The starting design is an antibody Fv that sits against a bacterial nucleic acid binding OB-fold protein of the tRNA/helicase type, or possibly one domain of it. Its heavy chain (HC) and light chain (LC) close around a target loop and reach a nearby helix and strands. All structures here are models, and computation alone decides whether a substitution strengthens binding, weakens it or leaves it unchanged.

Target sequence: MRSYSRWLLAAVLWVLASVAWAHHGWSAYDNQNELTLTGTVVSAVFEWPHAEVVIDTGEKQWRVVLAPPSRTRARGLLPEWVTEGATVTVVGYPHRVDEVELRAERIIVGDEAIELR

Starting design: VH: QVQLPESGPRLVKPSETLSLTCSVSGESISNSDYVWTWIRQHPGKGLEWIGNIDSSRLTSYSPSLKTRLTISIDTSKNQFYLRLNSATAADTAVYYCARGYGGKDDEFIPSVEFSVWGQGTTVTVSS VL: DIVMTQSPLSLPVTPGEPASISCRSSQSLLRSSENRFVDWYLQKPGQSPQLLIYLVSKRFSGVPDRFSGSGSGTYFTLKISRVEAEDVGVYYCMQVGPGTLTFGQGTKVEIK

Modelled complex:
């Protein structure tokens, strides 16, 4: 009895999580290919409609799309943390057409992981 | 329901400041996912973007209006404001406020979508 | 600065038939995120504008599926598969660049 209930609850939670995840309109980005990139900040722009950082991973420069400036700051990313020369790690999804664009779900600076979703 | 009524003087004399208020109800103007926007429409003409402000007070202004334009926000009153200095007859228009970006359930990188508009207020600049 | 040019500026339509409105930007916006910020709005007579399409091709909630958007680069299209009387009004495309935003000049759709 209890094992069926736990299985059903786990299945329901898993289905709800899957539905919530599939609800995002990420069609321009390859959400089956999550990348973790570590690089040195080349530039950062906190302008509408979204904040953006360019990082150099050694092999190429990536244009990393963040959240809107107000959300990005509200989630705890301070602009002074991403000045030129800073090392950051970004986790996100590459654009299907633009080979140098990543839409970041998370940016990590030192010990601080900033969730952008 | 989110509503964005515009208010302010309907007649402005040339050289004076055009000042409008957008009162936001049904949503907090402090929501970091949204941008608060002024758009105008000249008589018999199309839509013209004026500028935006977000909850962090970051502004973006139309290049053609930038030197005369101030947009500000008062989170305690849930309002944002338009000031356009040195008004001329060319500023005669219907003025709209609008909420930009989508809700949190669209994209985590917000699309620019003006999904909520005020009813518009006509401002005439005339002697 | 980006100029958005709509064609046609006036579009008389027969109910039940398809309609198409184009919007061309003065600059190629095949760069990543800026190319995705193309919206379409309808302003019905005497009303405020209403959002129809965002991100080039996504229908806003409650918009009938007879409306569709497409395009890339400098050329974008709004299509109405079967025009209804309630579809009259002025249609605007809109594009966003960094820190700036431009509407097209509008296409007036009316029943002939």
């Amino acid at each position: 009895m209890r094992s069926y209930s736990r299985w059903l609850l786990a299945a329901v939670l898993w289905v709800l999580a899957s539905v919530a995840w599939a609800h995002h309109g990420w069609s321009a980005y390859d959400n089956q290919n999550e990348l973790t990139l570590t690089g040195t900040v080349v530039s950062a722009v906190f302008e509408w409609p979204h904040a953006e950082v360019v990082i150099d991973t050694g092999e190429k420069q990536w244009r990393v799309v963040l959240a809107p400036p107000s959300r990005t700051r509200a989630r705890g990313l301070l602009p002074e943390w991403v000045t030129e020369g800073a090392t950051v790690t970004v986790v996100g999804y590459p654009h299907r057409v633009d080979e140098v664009e990543l839409r970041a779900e998370r940016i990590i600076v030192g010990d601080e992981a900033i969730e952008l979703r | 329901q989110v509503q964005l009524p515009e208010s302010g003087p309907r007649l402005v004399k040339p050289s004076e400041t055009l000042s409008l208020t957008c009162s936001v109800s049904g949503e907090s103007i402090s929501n970091s996912d949204y941008v608060w926007t002024w758009i105008r429409q000249h008589p018999g003409k199309g839509l013209e973007w004026i500028g935006n402000i977000d909850s962090s007070r970051l502004t973006s202004y139309s290049p053609s209006l930038k030197t005369r334009l101030t947009i500000s926000i008062d989170t305690s009153k849930n309002q944002f404001y338009l000031r356009l200095n040195s008004a001329t007859a060319a500023d005669t228009a219907v003025y709209y406020c609008a909420r930009g970006y989508g809700g949190k359930d669209d994209e985590f990188i917000p699309s620019v979508e003006f999904s909520v508009w005020g009813q518009g207020t006509t401002v005439t600049v005339s002697s | 600065d980006i100029v958005m040019t709509q064609s046609p500026l006036s579009l008389p339509v027969t109910p039940g038939e398809p309609a198409s409105i184009s919007c061309r930007s003065s600059q190629s916006l095949l760069r990543s995120s800026e190319n995705r910020f193309v919206d379409w709005y309808l302003q019905k007579p005497g009303q405020s504008p209403q959002l129809l399409i965002y991100l080039v091709s996504k229908r806003f909630s409650g918009v009938p599926d007879r409306f569709s958007g497409s395009g890339s680069g400098t050329y974008f299209t709004l299509k109405i598969s079967r025009v209804e009387a309630e579809d009259v009004g002025v249609y605007y495309c809109m594009q966003v660049g960094p820190g700036t935003l431009t509407f097209g000049q509008g296409t007036k759709v009316e029943i002939k």

Numbering runs sequentially along each chain. Binder residues are marked HC or LC, and unmarked residues belong to the target.

The target's loop residue Trp48 is surrounded by HC Val35, HC Asn52, HC Val112, LC Val96 and LC Leu101, and it shares a backbone hydrogen bond with LC Gly99. LC Phe37 lies against Pro49 and His50. On one flank, HC Ser32 and HC Asp33 meet the helix at Ser70 and Arg71. On the other, CDR-L1 makes polar contacts with His95 and Glu101. Each trial is compared with the reference, the best design so far, which is initially this one.

The first trial, LC p.Ser32Gly in CDR-L1, comes out far behind in the prediction. The serine hydrogen-bonds to Glu101 on a target strand, whereas the glycine variant cannot be placed on the target with confidence. Removing the hydroxyl and loosening the loop may both matter, but without a reliable pose the cause stays uncertain.

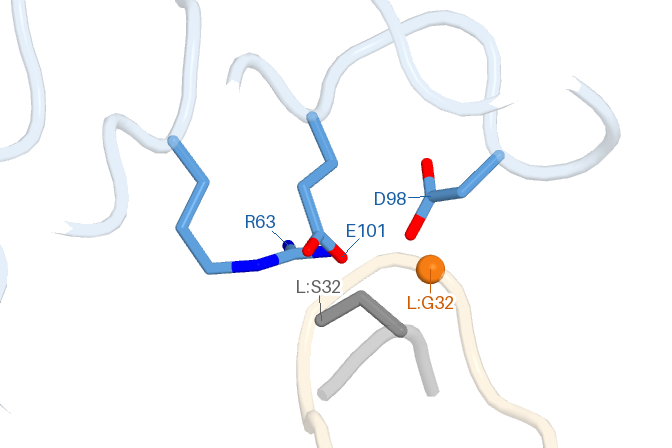
LC p.Ser32Gly, laid onto the earlier pose, near Arg63, Asp98 and Glu101, with the old side chain gray, the new residue orange and target residues blue. Here and below, any dashes link polar atoms that lie close in one sampled model; the description keeps to bonds found in a majority of the models.

In CDR-H1, HC p.Ser32Val outperforms the reference in silico. Like the serine, valine rests on Ser70 and bonds to it through the backbone. It also packs against Arg71, where the serine had a backbone hydrogen bond. A branched nonpolar group plausibly covers this part of the helix better. Elsewhere, LC Arg31 gains a salt bridge to Glu52 and LC Arg36 loses its bond to His95. The variant becomes the reference.

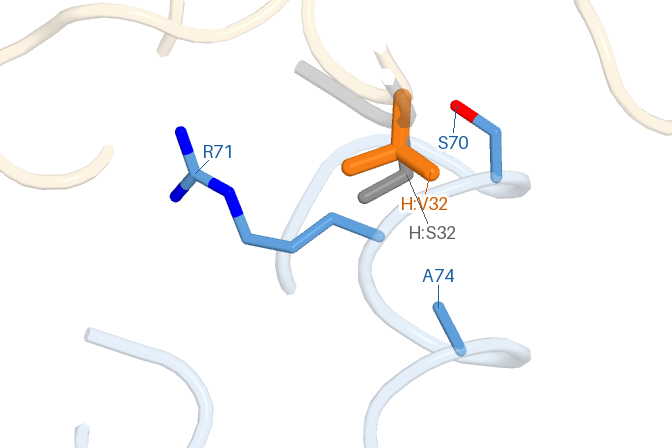
HC p.Ser32Val beside Ser70, Arg71 and Ala74.

The pair HC p.Val35Ile + p.Gly102Leu is expected to help. Isoleucine keeps the valine's contact with Trp48 while adding a carbon. In CDR-H3, leucine lies against Pro49 and Pro68, where glycine had no lasting contact, and proline rings make good nonpolar partners for it. The pose shifts, bringing HC Trp49 onto Trp48 and letting HC Ser60 hydrogen-bond to Glu47 and Trp48, although a few packing contacts disappear. Fuller burial of the loop is a likely benefit, but the credit cannot be divided. Both substitutions are carried forward.

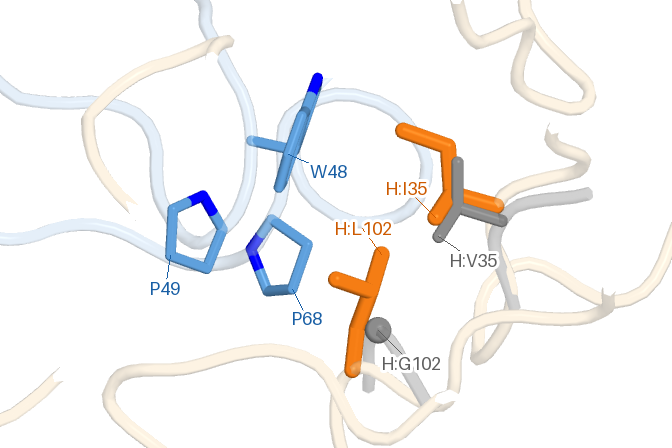
HC p.Val35Ile + p.Gly102Leu with Trp48, Pro49 and Pro68.

With HC p.Lys104Tyr + p.Pro110Leu, both in CDR-H3, the design is superior by the score. The lysine only grazed Arg71, a residue of like charge. Tyrosine lies against Leu66, Ala67, Pro68, Arg103, Leu116 and Arg117, hydrogen-bonds to the backbone of Val65 and Ala104, and uses its own backbone to bond to Arg103. A ring tipped with a hydroxyl suits a site that combines nonpolar surface with available backbone groups.

The proline scarcely reached Pro49 and His50, while the leucine replacing it packs against Tyr29, His50 and Arg103. The pose moves again: LC Ser32 gains a bond to His95, and HC Asp105 gives up a salt bridge to Arg75. The two substitutions enter the reference together.

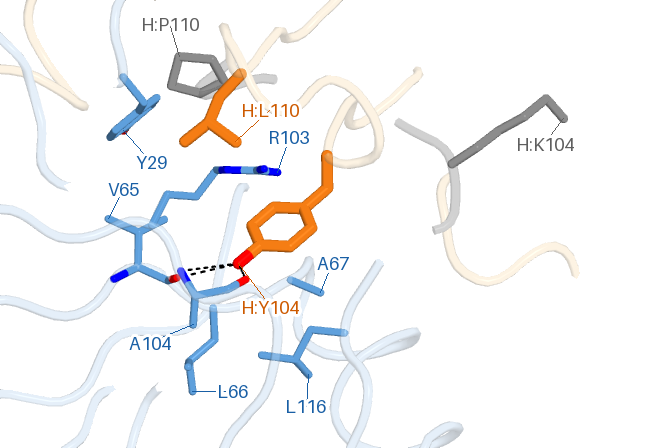
HC p.Lys104Tyr + p.Pro110Leu, with the old binder laid onto the new pose, among Tyr29, Val65, Leu66, Ala67, Arg103, Ala104 and Leu116.

HC p.Tyr104Glu underperforms in silico. Glutamate forms salt bridges with Arg103 and Arg117, but gives up the tyrosine's broad packing and its bonds to the target backbone. Charge pairs near solvent often yield little net energy, and these apparently cannot repay the loss of the ring. The tyrosine stays.

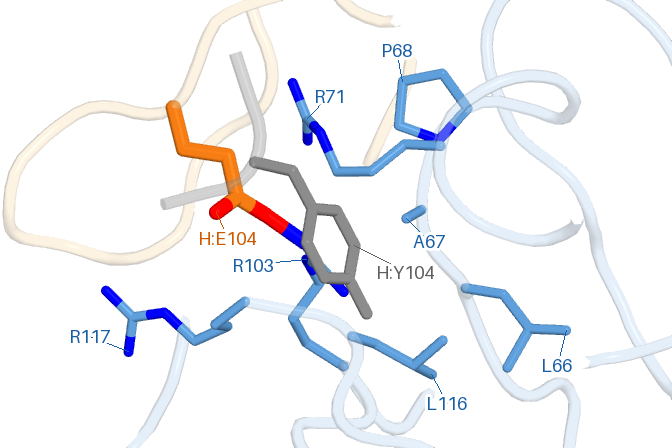
HC p.Tyr104Glu amid Leu66, Ala67, Pro68, Arg71, Arg103, Leu116 and Arg117.

LC p.Ser32Ala + p.Phe37Tyr, both in CDR-L1, is expected to hurt badly. In the reference, the serine bonds to His95 and Glu101 and the phenylalanine covers Pro49 and His50. Neither replacement keeps a stable contact. One substitution removes a hydroxyl from a polar site and the other adds one to a packing ring, so either could contribute.

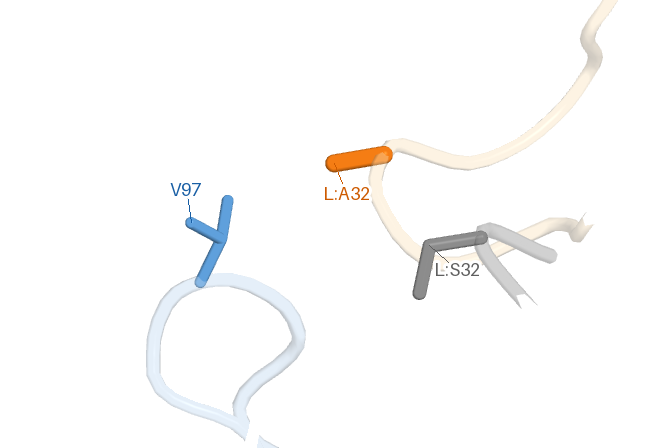
LC p.Ser32Ala near Val97, with the old binder laid onto the new pose.

Taken alone, LC p.Phe37Tyr comes out behind in the prediction. The ring again loses Pro49 and His50, perhaps because the added hydroxyl lacks room or a partner. The setback is smaller than for the pair, which suggests that losing LC Ser32 carries its own cost, in keeping with the glycine result.

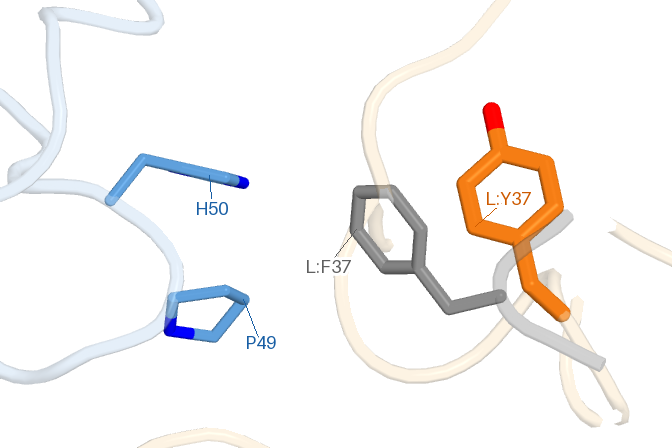
LC p.Phe37Tyr next to Pro49 and His50.

The conservative substitution LC p.Val96Ile in CDR-L3 is inferior by the score. Both residues pack against Trp48 and Pro49, so the contacts do not explain the difference. The space may simply be too snug for another carbon.

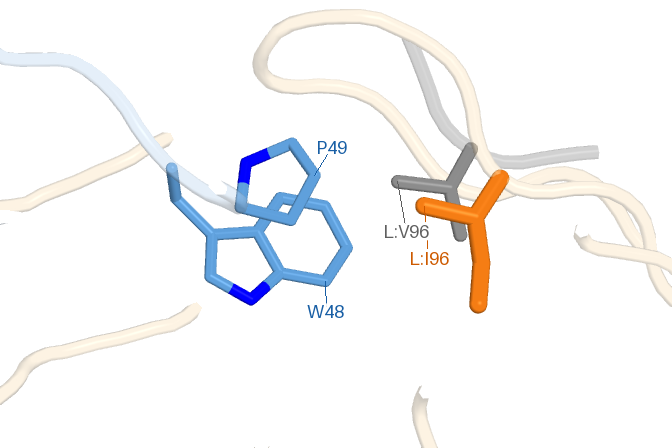
LC p.Val96Ile against Trp48 and Pro49.

Combining HC p.Ser60Asn + LC p.Thr100Asn puts the design far behind in the prediction. In CDR-H2, the serine's hydrogen bond to Trp48 gives way to simple packing by asparagine. In CDR-L3, the threonine only brushed Trp48, and its replacement makes no persistent contact. HC Asn52 also leaves Trp48, and LC Arg31 loses its salt bridge to Glu52. A disturbed tryptophan pocket is a reasonable inference, though neither substitution can be singled out.

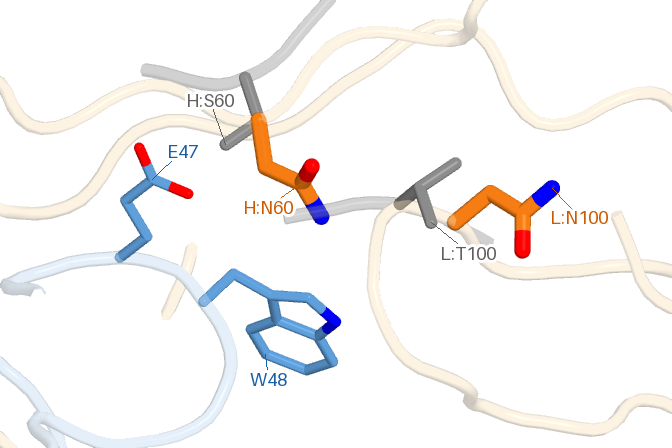
HC p.Ser60Asn + LC p.Thr100Asn around Glu47 and Trp48.

LC p.Gly99Arg in CDR-L3 underperforms by a wide margin in silico. Arginine packs against Glu47, bonds to the backbone of His50 and forms a salt bridge with Glu52, but the glycine's backbone bond to Trp48 is gone. The pose shifts, costing HC Asn52 its contact with Trp48 and HC Ser60 its hydrogen bond. Glycine probably permits a close approach of the two backbones that a bulky side chain prevents.

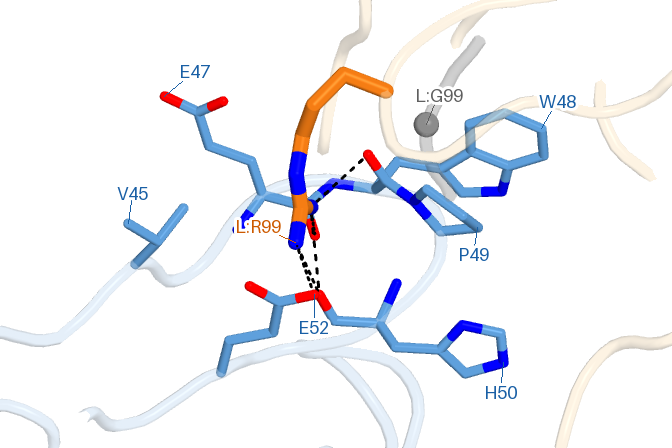
LC p.Gly99Arg, with the old binder laid onto the new pose, beside Val45, Glu47, Trp48, Pro49, His50 and Glu52.

For HC p.Leu58Phe + p.Asp106Asn, the result is markedly inferior by the score. In CDR-H2, phenylalanine keeps the leucine's contact with Pro69 and adds Phe46. In CDR-H3, the aspartate's backbone bond to Arg103 is lost, and asparagine hardly reaches Arg117. HC Asn52 and HC Ser60 again lose their interactions with Trp48. The larger ring may displace its neighbours, or removing a negative charge near the arginines may unsettle CDR-H3; this trial cannot tell which.

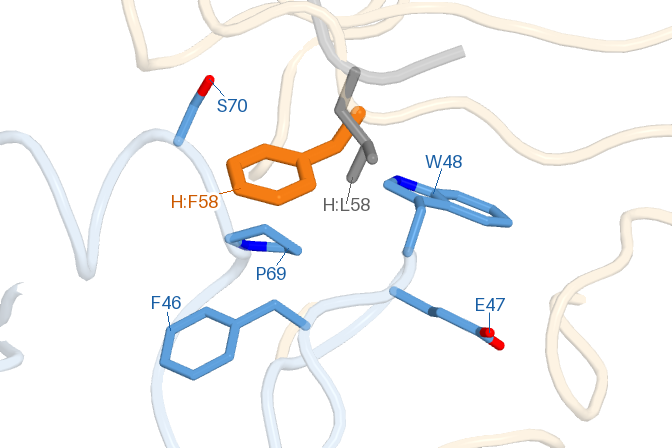
HC p.Leu58Phe with Phe46, Glu47, Trp48, Pro69 and Ser70.

HC p.Leu102Gly + p.Tyr104Asp is expected to hurt severely. Glycine gives up the leucine's packing on Pro49 and retains only a glancing touch on Pro68. Aspartate replaces the tyrosine's whole network with a salt bridge to Arg71. Stripping two neighbouring CDR-H3 side chains of their packing probably leaves this surface poorly covered.

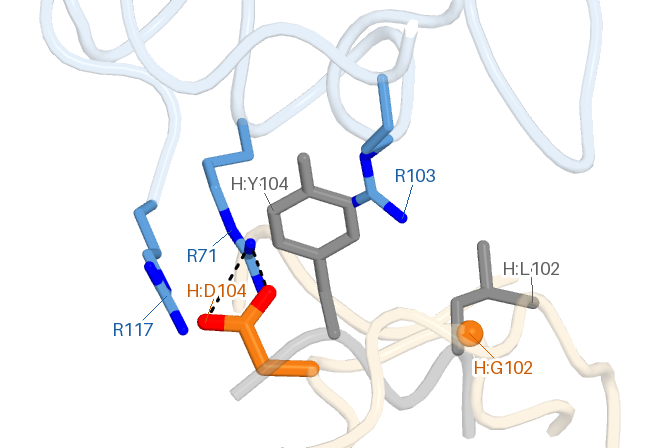
HC p.Leu102Gly + p.Tyr104Asp, with the old binder laid onto the new pose, near Arg71, Arg103 and Arg117.

HC p.Val32Ser + p.Tyr104Lys, which restores two starting residues, comes out well behind in the prediction. Serine holds on to Ser70 but loses the valine's packing against Arg71. Lysine once more only skims Arg71, leaving the tyrosine's site vacant and placing a positive charge near several arginines. The result agrees with the earlier gains without apportioning the loss.

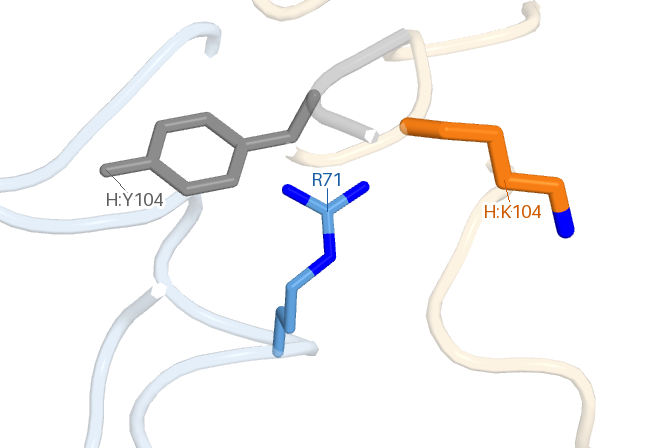
HC p.Tyr104Lys near Arg71, with the old binder laid onto the new pose.

The pair HC p.Leu110Phe + LC p.Pro98Gln underperforms in silico. Phenylalanine keeps His50 and Arg103 but exchanges Tyr29 for Val65. In CDR-L3, glutamine bonds to the backbone of Glu47 and His50, where proline had only slight contact with Trp48 and Pro49. LC Ser32, meanwhile, loses its bond to His95. The new hydrogen bonds may not make up for those losses or for the rigidity of proline, but the two effects are not separated.

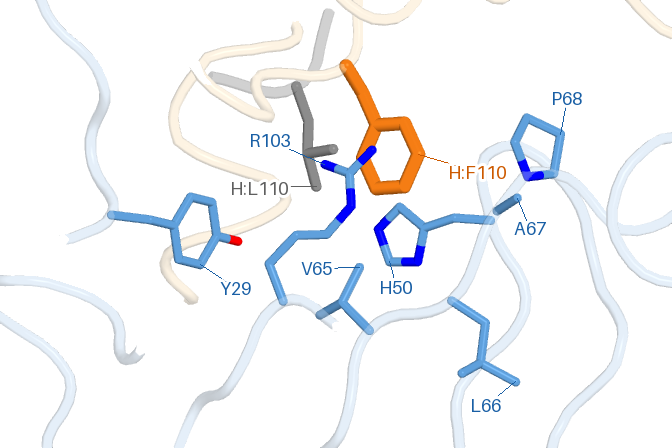
HC p.Leu110Phe among Tyr29, His50, Val65, Leu66, Ala67, Pro68 and Arg103.

HC p.Leu110Ala is expected to hurt. Alanine is too short to maintain the leucine's contacts with Tyr29, His50 and Arg103. The adjacent HC Ile109 settles against Val65 and Arg103, apparently without compensating in full. This single change supports a contribution from the leucine itself.

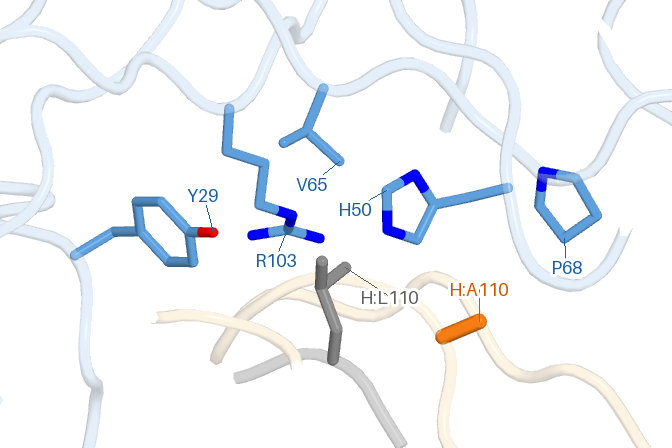
HC p.Leu110Ala with Tyr29, His50, Val65, Pro68 and Arg103.

On its own, HC p.Tyr104Asp is far inferior by the score. Aspartate pairs with Arg71 and Arg103, yet the tyrosine's packing and hydrogen bonds vanish, and LC Phe37 slips off His50. As with glutamate, complementary charge seems a poor exchange for filling the site, and the shorter acid fares worse still. Since this substitution alone causes a large drop, its earlier pairing with HC p.Leu102Gly says little about that leucine.

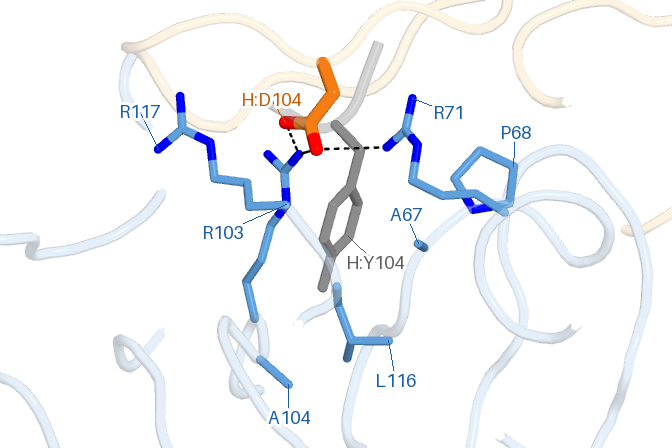
HC p.Tyr104Asp amid Ala67, Pro68, Arg71, Arg103, Ala104, Leu116 and Arg117.

LC p.Ser57Thr + p.Gly99Leu comes out far behind in the prediction. Neither serine nor threonine at the CDR-L2 position engages the target steadily. Leucine forfeits the glycine's backbone bond to Trp48 and makes only marginal contact with Glu47, Trp48 and Pro49. The pose shifts, with the same losses at HC Asn52 and HC Ser60 that arginine produced. That resemblance points to replacement of the glycine as the likelier cause, although the threonine is not tested alone.

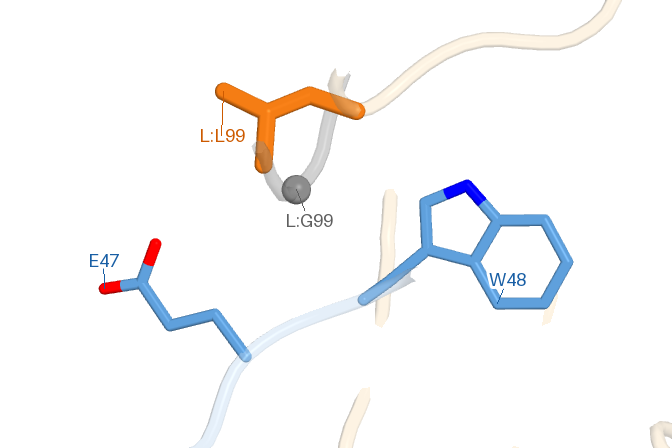
LC p.Gly99Leu beside Glu47 and Trp48.

The best design overall is the reference established in the fourth trial, carrying HC p.Ser32Val + p.Val35Ile + p.Gly102Leu + p.Lys104Tyr + p.Pro110Leu and an unchanged LC. It comes out far ahead of the starting design in the prediction, and its interface is modelled with confidence.

Final design: VH: QVQLPESGPRLVKPSETLSLTCSVSGESISNVDYIWTWIRQHPGKGLEWIGNIDSSRLTSYSPSLKTRLTISIDTSKNQFYLRLNSATAADTAVYYCARGYLGYDDEFILSVEFSVWGQGTTVTVSS VL: DIVMTQSPLSLPVTPGEPASISCRSSQSLLRSSENRFVDWYLQKPGQSPQLLIYLVSKRFSGVPDRFSGSGSGTYFTLKISRVEAEDVGVYYCMQVGPGTLTFGQGTKVEIK

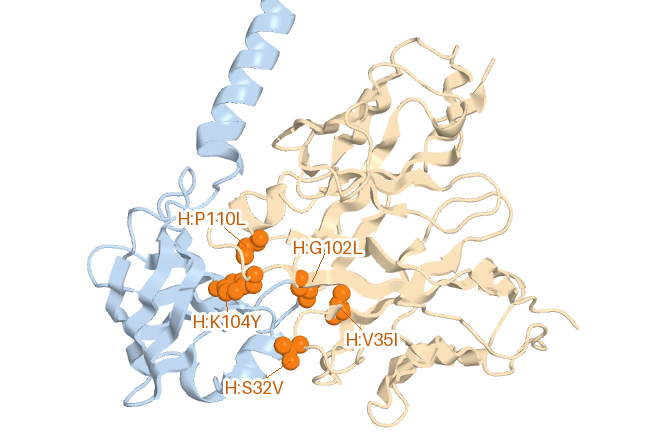
The whole final complex, with the target pale blue, the binder pale orange and side chains that differ from the start as orange spheres.

Against this target, the predictions favor a close enclosure of Trp48 and Pro49, with glycine at LC 99, valine at LC 96 and phenylalanine at LC 37. HC Ile35, HC Leu102 and the hydrogen-bonding HC Ser60 belong to that arrangement, though each is tested only alongside another change. Beside it, the surface around Val65 to Pro68 and Arg103 favors tyrosine at HC 104, for both packing and bonds to the backbone, and a medium-sized nonpolar side chain such as leucine at HC 110. On the flanks, valine at HC 32 suits the helix, and the small hydroxyl side chain of LC Ser32 suits His95 and Glu101.

The predictions disfavor added bulk at LC 96 or LC 99, a hydroxyl on the LC 37 ring, and trimming LC 32 or HC 110. They also argue against exchanging HC Tyr104 for a charged residue, even one that forms salt bridges with the surrounding arginines.